# A minibinder against the strands of a Klebsiella transposase

Target, a Klebsiella transposase or possibly one domain of it: MKHNDFKRLVMQEMANGAVRFKVVCIDKEISLCWTNAQGFLCNSILYTVKRSRMSQCERRRLQMYRLWLKNEIP

Starting minibinder: SRRERRRVRRIFNKFKFRAHDNPKVQRIQEKVFILLNKNRDKSPETAIKLLKKRLKKIKKIKRKEKDKEVKEAIEQIIQQVEYLIEELKKELQ

Predicted structure:
């Protein structure tokens, strides 16, 4: 998922009442998770770690997503 | 087949979790949801194998859990995953 598409998705879901946004790493999948206004768990895959361990580039990308969420979600 | 893959996608797209307040339970819910999202276009045989593998991990977590309410919440997740597997098995018949 491109960074602008990630921002647009978060802003859209916030406008619709979504809460508890976080970026998780599970089984090499980096995903955005949130709870929608109806209380249901939602997710979208951001990217997949290519090798058995996350590269520095991939770690920096994860930190960038998490930092943006921290700064933009009150 | 293409028809079977469309049925897997349909079954997975209908699946929902009401987000649980306990972070340990929510983590299990997240792992299941990410597995479904990743594998929507797989054959029923592949989807069943992946869900059974995940189910074994969830059952292990349940056995180790001492909090009765958390154990019950994990059991509900187990039942939901078992239901998904049974729906997928119908596609093999």
């Amino acid at each position: 998922m491109k960074h602008n598409d990630f921002k647009r998705l978060v802003m859209q879901e916030m406008a619709n009442g979504a809460v508890r946004f976080k970026v998780v790493c599970i089984d090499k999948e980096i995903s955005l998770c949130w709870t929608n206004a109806q209380g249901f768990l939602c997710n979208s895959i951001l990217y997949t770690v290519k090798r058995s361990r996350m590269s520095q580039c991939e770690r920096r990308r994860l930190q960038m997503y998490r930092l943006w969420l921290k700064n933009e979600i009150p | 087949s293409r028809r079977e893959r469309r049925r897997v996608r349909r079954i997975f797209n209908k699946f929902k979790f009401r987000a649980h307040d306990n972070p340990k339970v929510q983590r299990i819910q997240e792992k299941v949801f990410i597995l479904l999202n990743k594998n929507r276009d797989k054959s029923p045989e592949t989807a069943i194998k992946l869900l059974k593998k995940r189910l074994k991990k969830i059952k292990k977590i349940k056995r180790k859990e001492k909090d009765k309410e958390v154990k019950e919440a994990i059991e509900q997740i187990i039942q939901q995953v078992e239901y998904l597997i049974e729906e997928l098995k119908k596609e093999l018949q």

The site lay mostly on the target's strands, where I26, C33, F40 and L41 offered nonpolar surface near the charged R20, K22, D27 and E29. A binder loop formed backbone hydrogen bonds with target G39 and L41. The binder's second helix lay across the strands, and R54 of its third helix paired with target D27. All structures and binding effects described here were computed, not measured in a laboratory.

## The loop and the second helix

Trial 1 made the edit Q26W in the second helix, where the glutamine had hydrogen-bonded to target K22. As a result, predicted affinity fell sharply. The variant could not be placed reliably on the target. Perhaps the bulky indole was a poor fit beside the charged lysine.

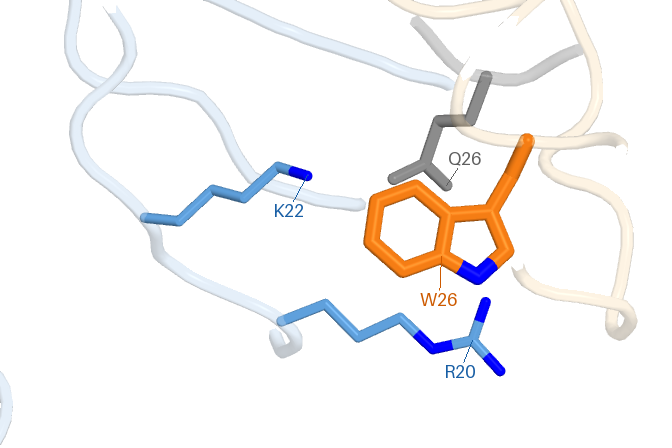
Binder edit Q26W near target R20 and K22, with the old side chain gray, the new one orange and target residues blue. Dashes in these pictures mark polar contacts in a single prediction; the text counts only contacts that most of the models share.

Trial 2 introduced A19M in the loop. The alanine had rested against target T35 and L41, with its backbone bonded to G39. This variant was expected to bind far more weakly than the starting design. Its position on the target was uncertain, leaving no contacts to explain the loss.

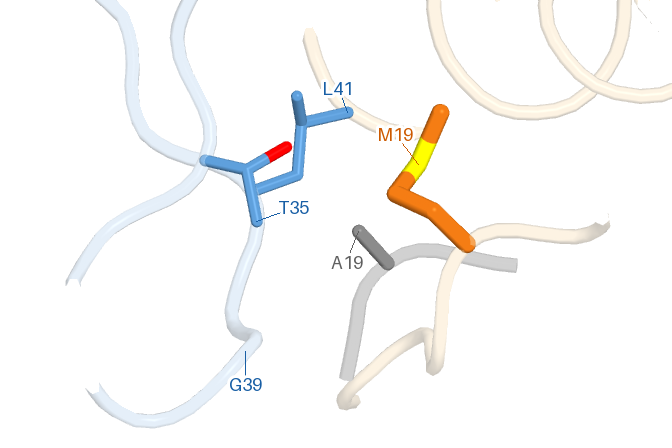
Binder edit A19M near target T35, G39 and L41.

In trial 3, K38V replaced a helix lysine that had lain against target E29 and formed a salt bridge with it. By prediction, the variant bound about as avidly as the starting design. Valine touched target E29 and I45, so added nonpolar contact may have offset the lost charge pair. The edit was not kept.

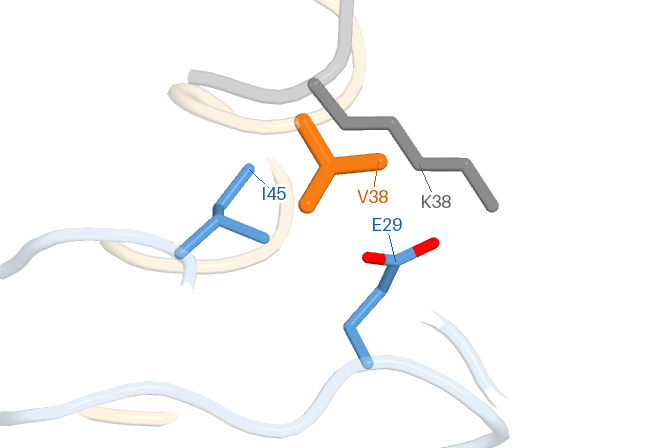
Binder edit K38V near target E29 and I45.

Trial 4 returned to the loop alanine beside target T35, G39 and L41 with A19N. The model suggested that this greatly hindered recognition. Again no dependable bound arrangement emerged. The position seemed sensitive to substitution, for reasons that remained unclear.

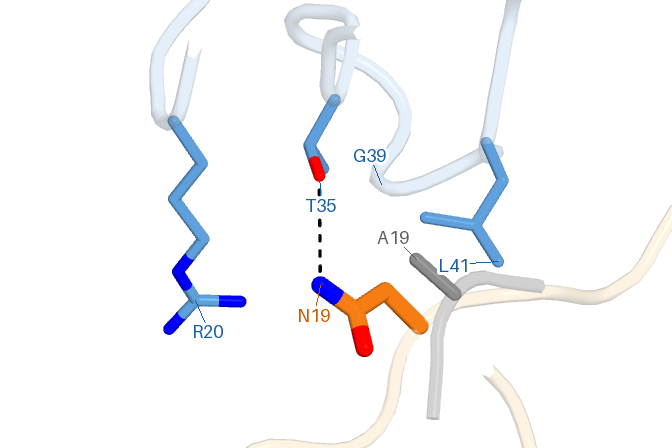
Binder edit A19N near target R20, T35, G39 and L41.

Trial 5 tested Q26H, replacing the hydrogen-bond partner of target K22 with an imidazole. Against the starting design, the variant roughly tied on predicted affinity and was set aside. Histidine lost that bond but leaned on target R20. A small polar ring apparently suited these basic residues better than tryptophan had.

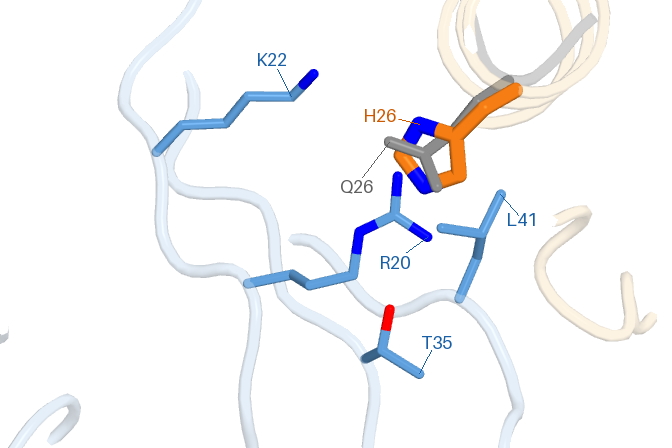
Binder edit Q26H near target R20, K22, T35 and L41.

## The helix face over target L41

Trial 6 made F33K, removing an aromatic ring that had covered target L41, C42 and N43. With this edit, computed affinity increased, and the variant became the best design so far. Lysine only grazed target L41 and N43, so new contacts did not explain the gain. The rigid ring may have kept the helix from settling well.

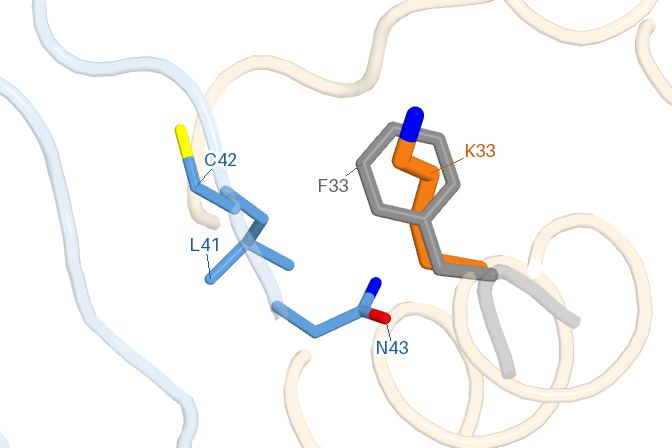
Binder edit F33K near target L41, C42 and N43.

Trial 7 added E30L. The glutamate had formed a salt bridge with target K22 while lying against L41. The variant was expected to bind far more tightly than the best design so far, and the edit was carried forward.

Leucine nestled against target I26, C33 and L41. Binder D21 gained a salt bridge to target R20 and binder Q26 a hydrogen bond to target K22, while binder I34 and N37 lost contact with target N43. Burying a carboxylate costs it favorable interactions with water, so covering this nonpolar patch with leucine was probably worth more than the old salt bridge.

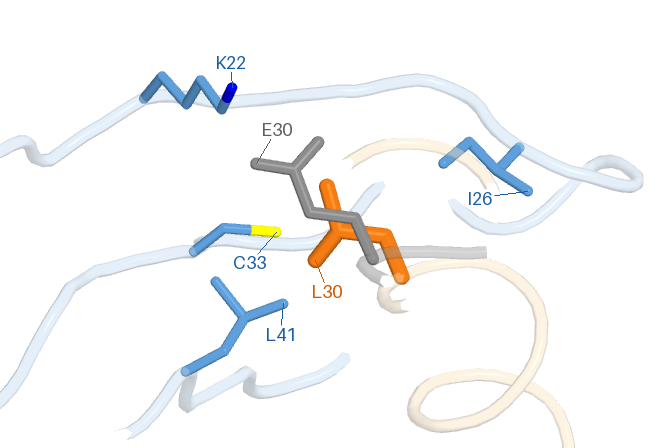
Binder edit E30L near target K22, I26, C33 and L41.

## The borders of the nonpolar patch

Trial 8 combined R18S and K31L. The loop arginine had rested on target F40 and hydrogen-bonded to the backbone of Q38, while the helix lysine had touched target I26. The variant was predicted to bind about as avidly as the best design so far. Serine made only faint contact with target G39 and F40, and leucine stayed against I26. Either both edits mattered little or their effects cancelled, and neither was kept.

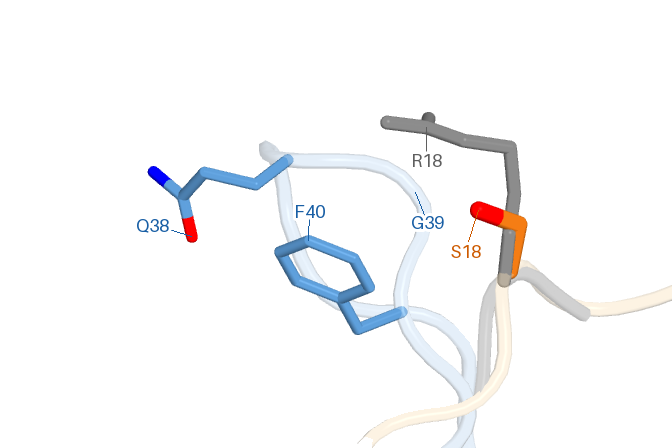
Binder edit R18S near target Q38, G39 and F40.

Trial 9 paired Q26E with N37S. The glutamine had hydrogen-bonded to target K22 and touched L41, and the asparagine had lain against target I45. The model suggested that the pair enhanced recognition, and both edits entered the best design so far.

Glutamate formed salt bridges with target R20 and K22. Serine stayed against target I45 and added a hydrogen bond to N43, although binder A19 lost touch with target L41. Charge pairing and the new hydrogen bond were both plausible causes, and the credit could not be divided.

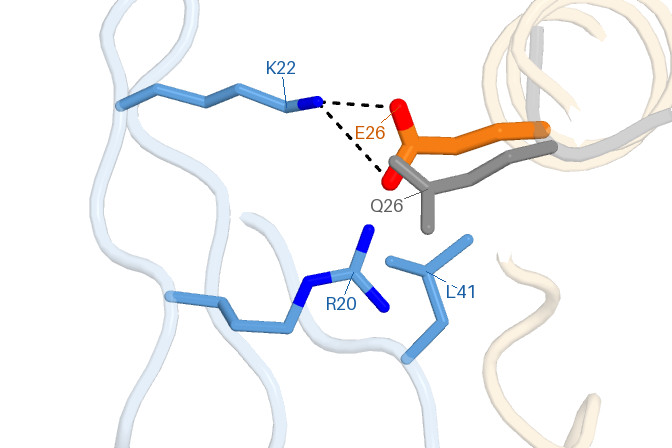
Binder edit Q26E near target R20, K22 and L41.

Trial 10 made D21E and L30I. The loop aspartate had paired with target R20, and the leucine had covered target I26, C33 and L41. Against the best design so far, predicted affinity came out about even, and neither edit was retained. Isoleucine covered the same patch, but the longer glutamate merely brushed target R20. Binder A19 and K33 gained contact with target L41 as binder Q29 lost it. The patch apparently accepted either leucine isomer.

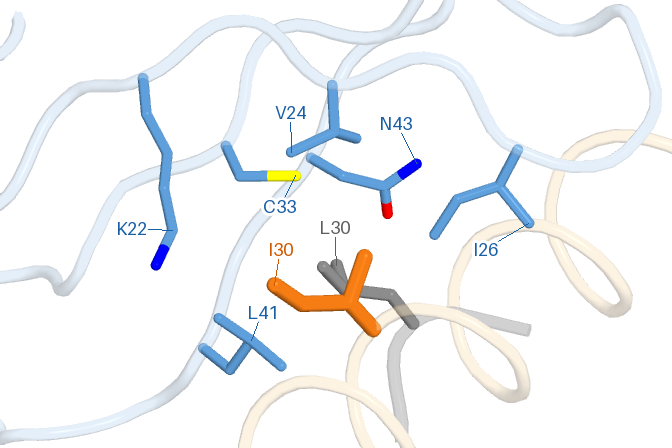
Binder edit L30I near target K22, V24, I26, C33, L41 and N43.

In trial 11, K33M replaced the lysine that skimmed target L41 and N43. Computed affinity held about steady, and lysine stayed. Methionine was equally aloof from both residues, suggesting that the earlier gain had come from removing phenylalanine more than from adding charge.

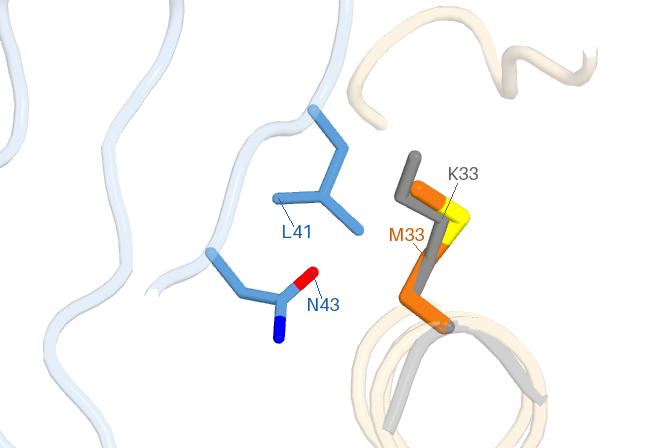
Binder edit K33M near target L41 and N43.

## The loop beside target F40

Trial 12 made K16Q, where the lysine had lain against target F40. The variant was expected to bind about as tightly as the best design so far and was not adopted. Glutamine preserved the contact, which presumably relied on the side chain's carbon stem more than its charge.

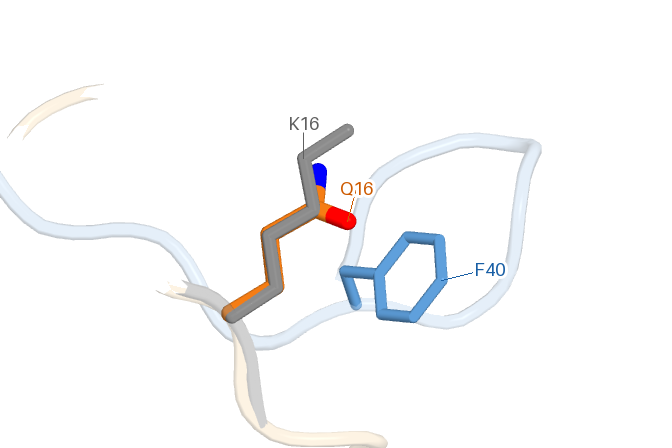
Binder edit K16Q near target F40.

Trial 13 introduced R18P, removing the arginine's contact with target F40 and its hydrogen bond to the Q38 backbone. Predicted binding was about as avid as that of the best design so far, which kept its arginine. Proline scarcely reached target G39, F40 and L41. Together with the serine variant, this suggested that the arginine's contacts were dispensable.

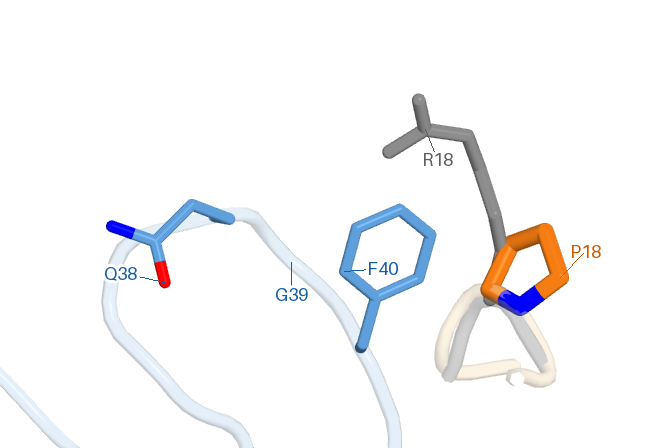
Binder edit R18P near target Q38, G39 and F40.

## Around target I26, T35 and N43

Trial 14 tested L30W at the leucine covering target I26, C33 and L41. The model suggested that this hindered recognition, so leucine remained. Tryptophan touched target K22, C33, L41, C42 and N43, but not I26. Binder R27 also lost target I26, while binder F17 gained contact with target L41. The large ring probably displaced the helix, exchanging a snug fit for a broader but poorer one.

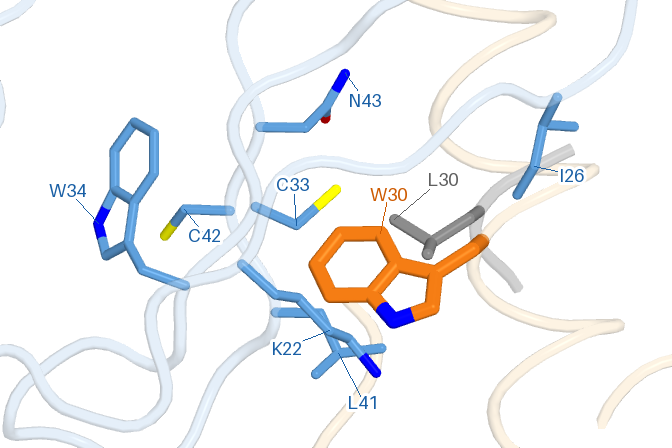
Binder edit L30W near target K22, I26, C33, L41, C42 and N43.

Trial 15 combined R27M and I34H in the helix. Both original residues had touched target I26, and the isoleucine had also met target E29 and S31. Against the best design so far, the variant lost heavily on predicted affinity and was dropped.

Both replacements still touched target I26, and histidine hydrogen-bonded to S31 but left E29. Binder S37 lost its bond to target N43, while binder K33 gained contact with target L41. A polar ring may have been ill suited to the isoleucine's place, though neither edit was tested alone.

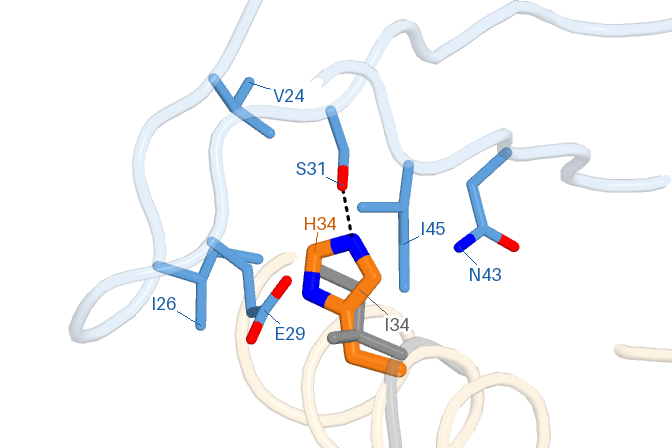
Binder edit I34H near target V24, I26, E29, S31, N43 and I45.

Trial 16 joined A19K with S37Q. The alanine had touched target T35 and made a backbone bond with G39, and the serine had touched target I45 and bonded to N43. With both edits, computed affinity stayed about level, and neither was kept.

Lysine preserved the alanine's contacts, and glutamine bonded to target N43, including its backbone. Binder E26 and K33 gained contact with target L41, and binder L30 with target N43, but binder R54 lost its salt bridge to target D27. Size alone therefore seemed not to explain the earlier losses at binder position 19, although the accompanying edit and changed background complicated the comparison.

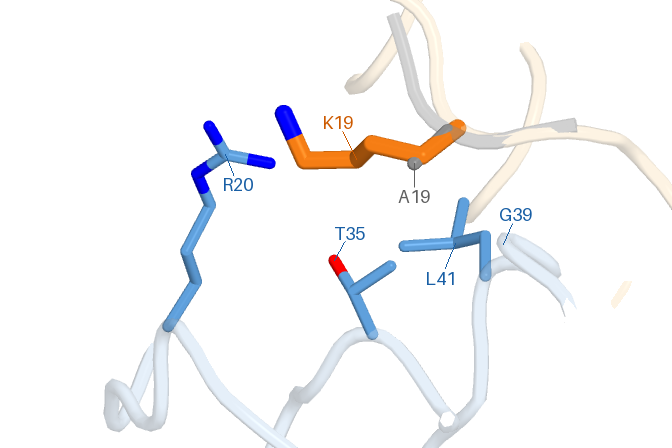
Binder edit A19K near target R20, T35, G39 and L41.

Trial 17 made R27K, at the arginine lying against target I26. The variant was expected to bind about as tightly as the best design so far, and arginine was retained. Lysine made only slight contact with target I26, suggesting that this contact contributed little.

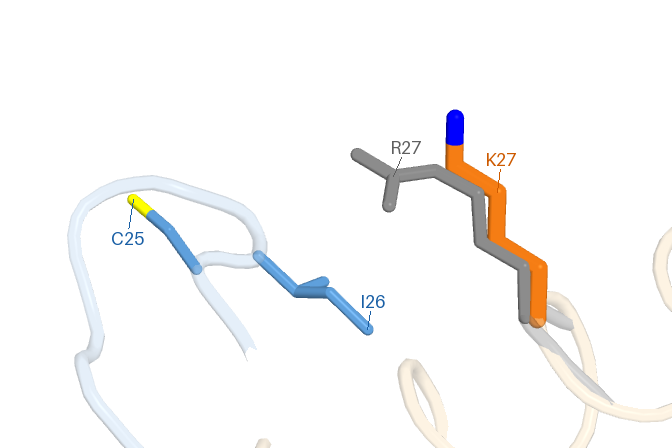
Binder edit R27K near target C25 and I26.

## The assembled interface

The best design overall carried Q26E, E30L, F33K and N37S. It had a confidently modelled interface and was predicted to bind far better than the starting design.

Final minibinder: SRRERRRVRRIFNKFKFRAHDNPKVERIQLKVKILLSKNRDKSPETAIKLLKKRLKKIKKIKRKEKDKEVKEAIEQIIQQVEYLIEELKKELQ

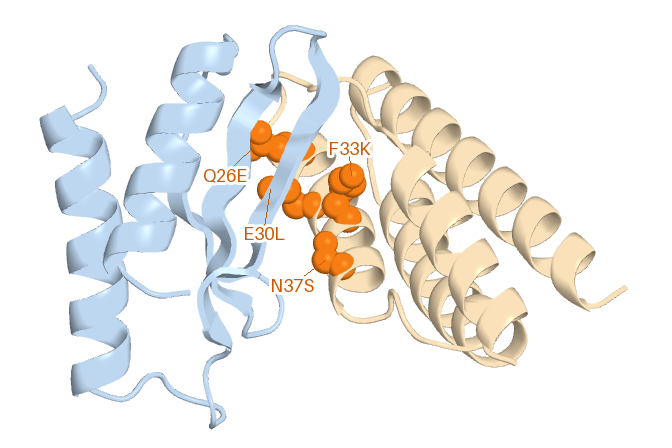
The final complex, with the target pale blue, the binder pale orange and side chains that differ from the start as orange spheres.

The predictions favored a medium-sized aliphatic side chain at binder position 30, covering target I26, C33 and L41, with binder I34 retained alongside. Around this center they favored a flexible side chain at binder position 33, and the combination of glutamate at 26, facing target R20 and K22, with serine at 37, bonding to target N43. The loop's backbone bonds to target G39 and L41 persisted, with alanine the safest choice at binder position 19. Binder positions 16, 18 and 38 appeared more forgiving.

The predictions argued against tryptophan at binder positions 26 and 30, glutamate at 30, phenylalanine at 33, methionine or asparagine at 19, and R27M together with I34H. Overall, they favored a well-fitted nonpolar center with complementary polar groups at its rim.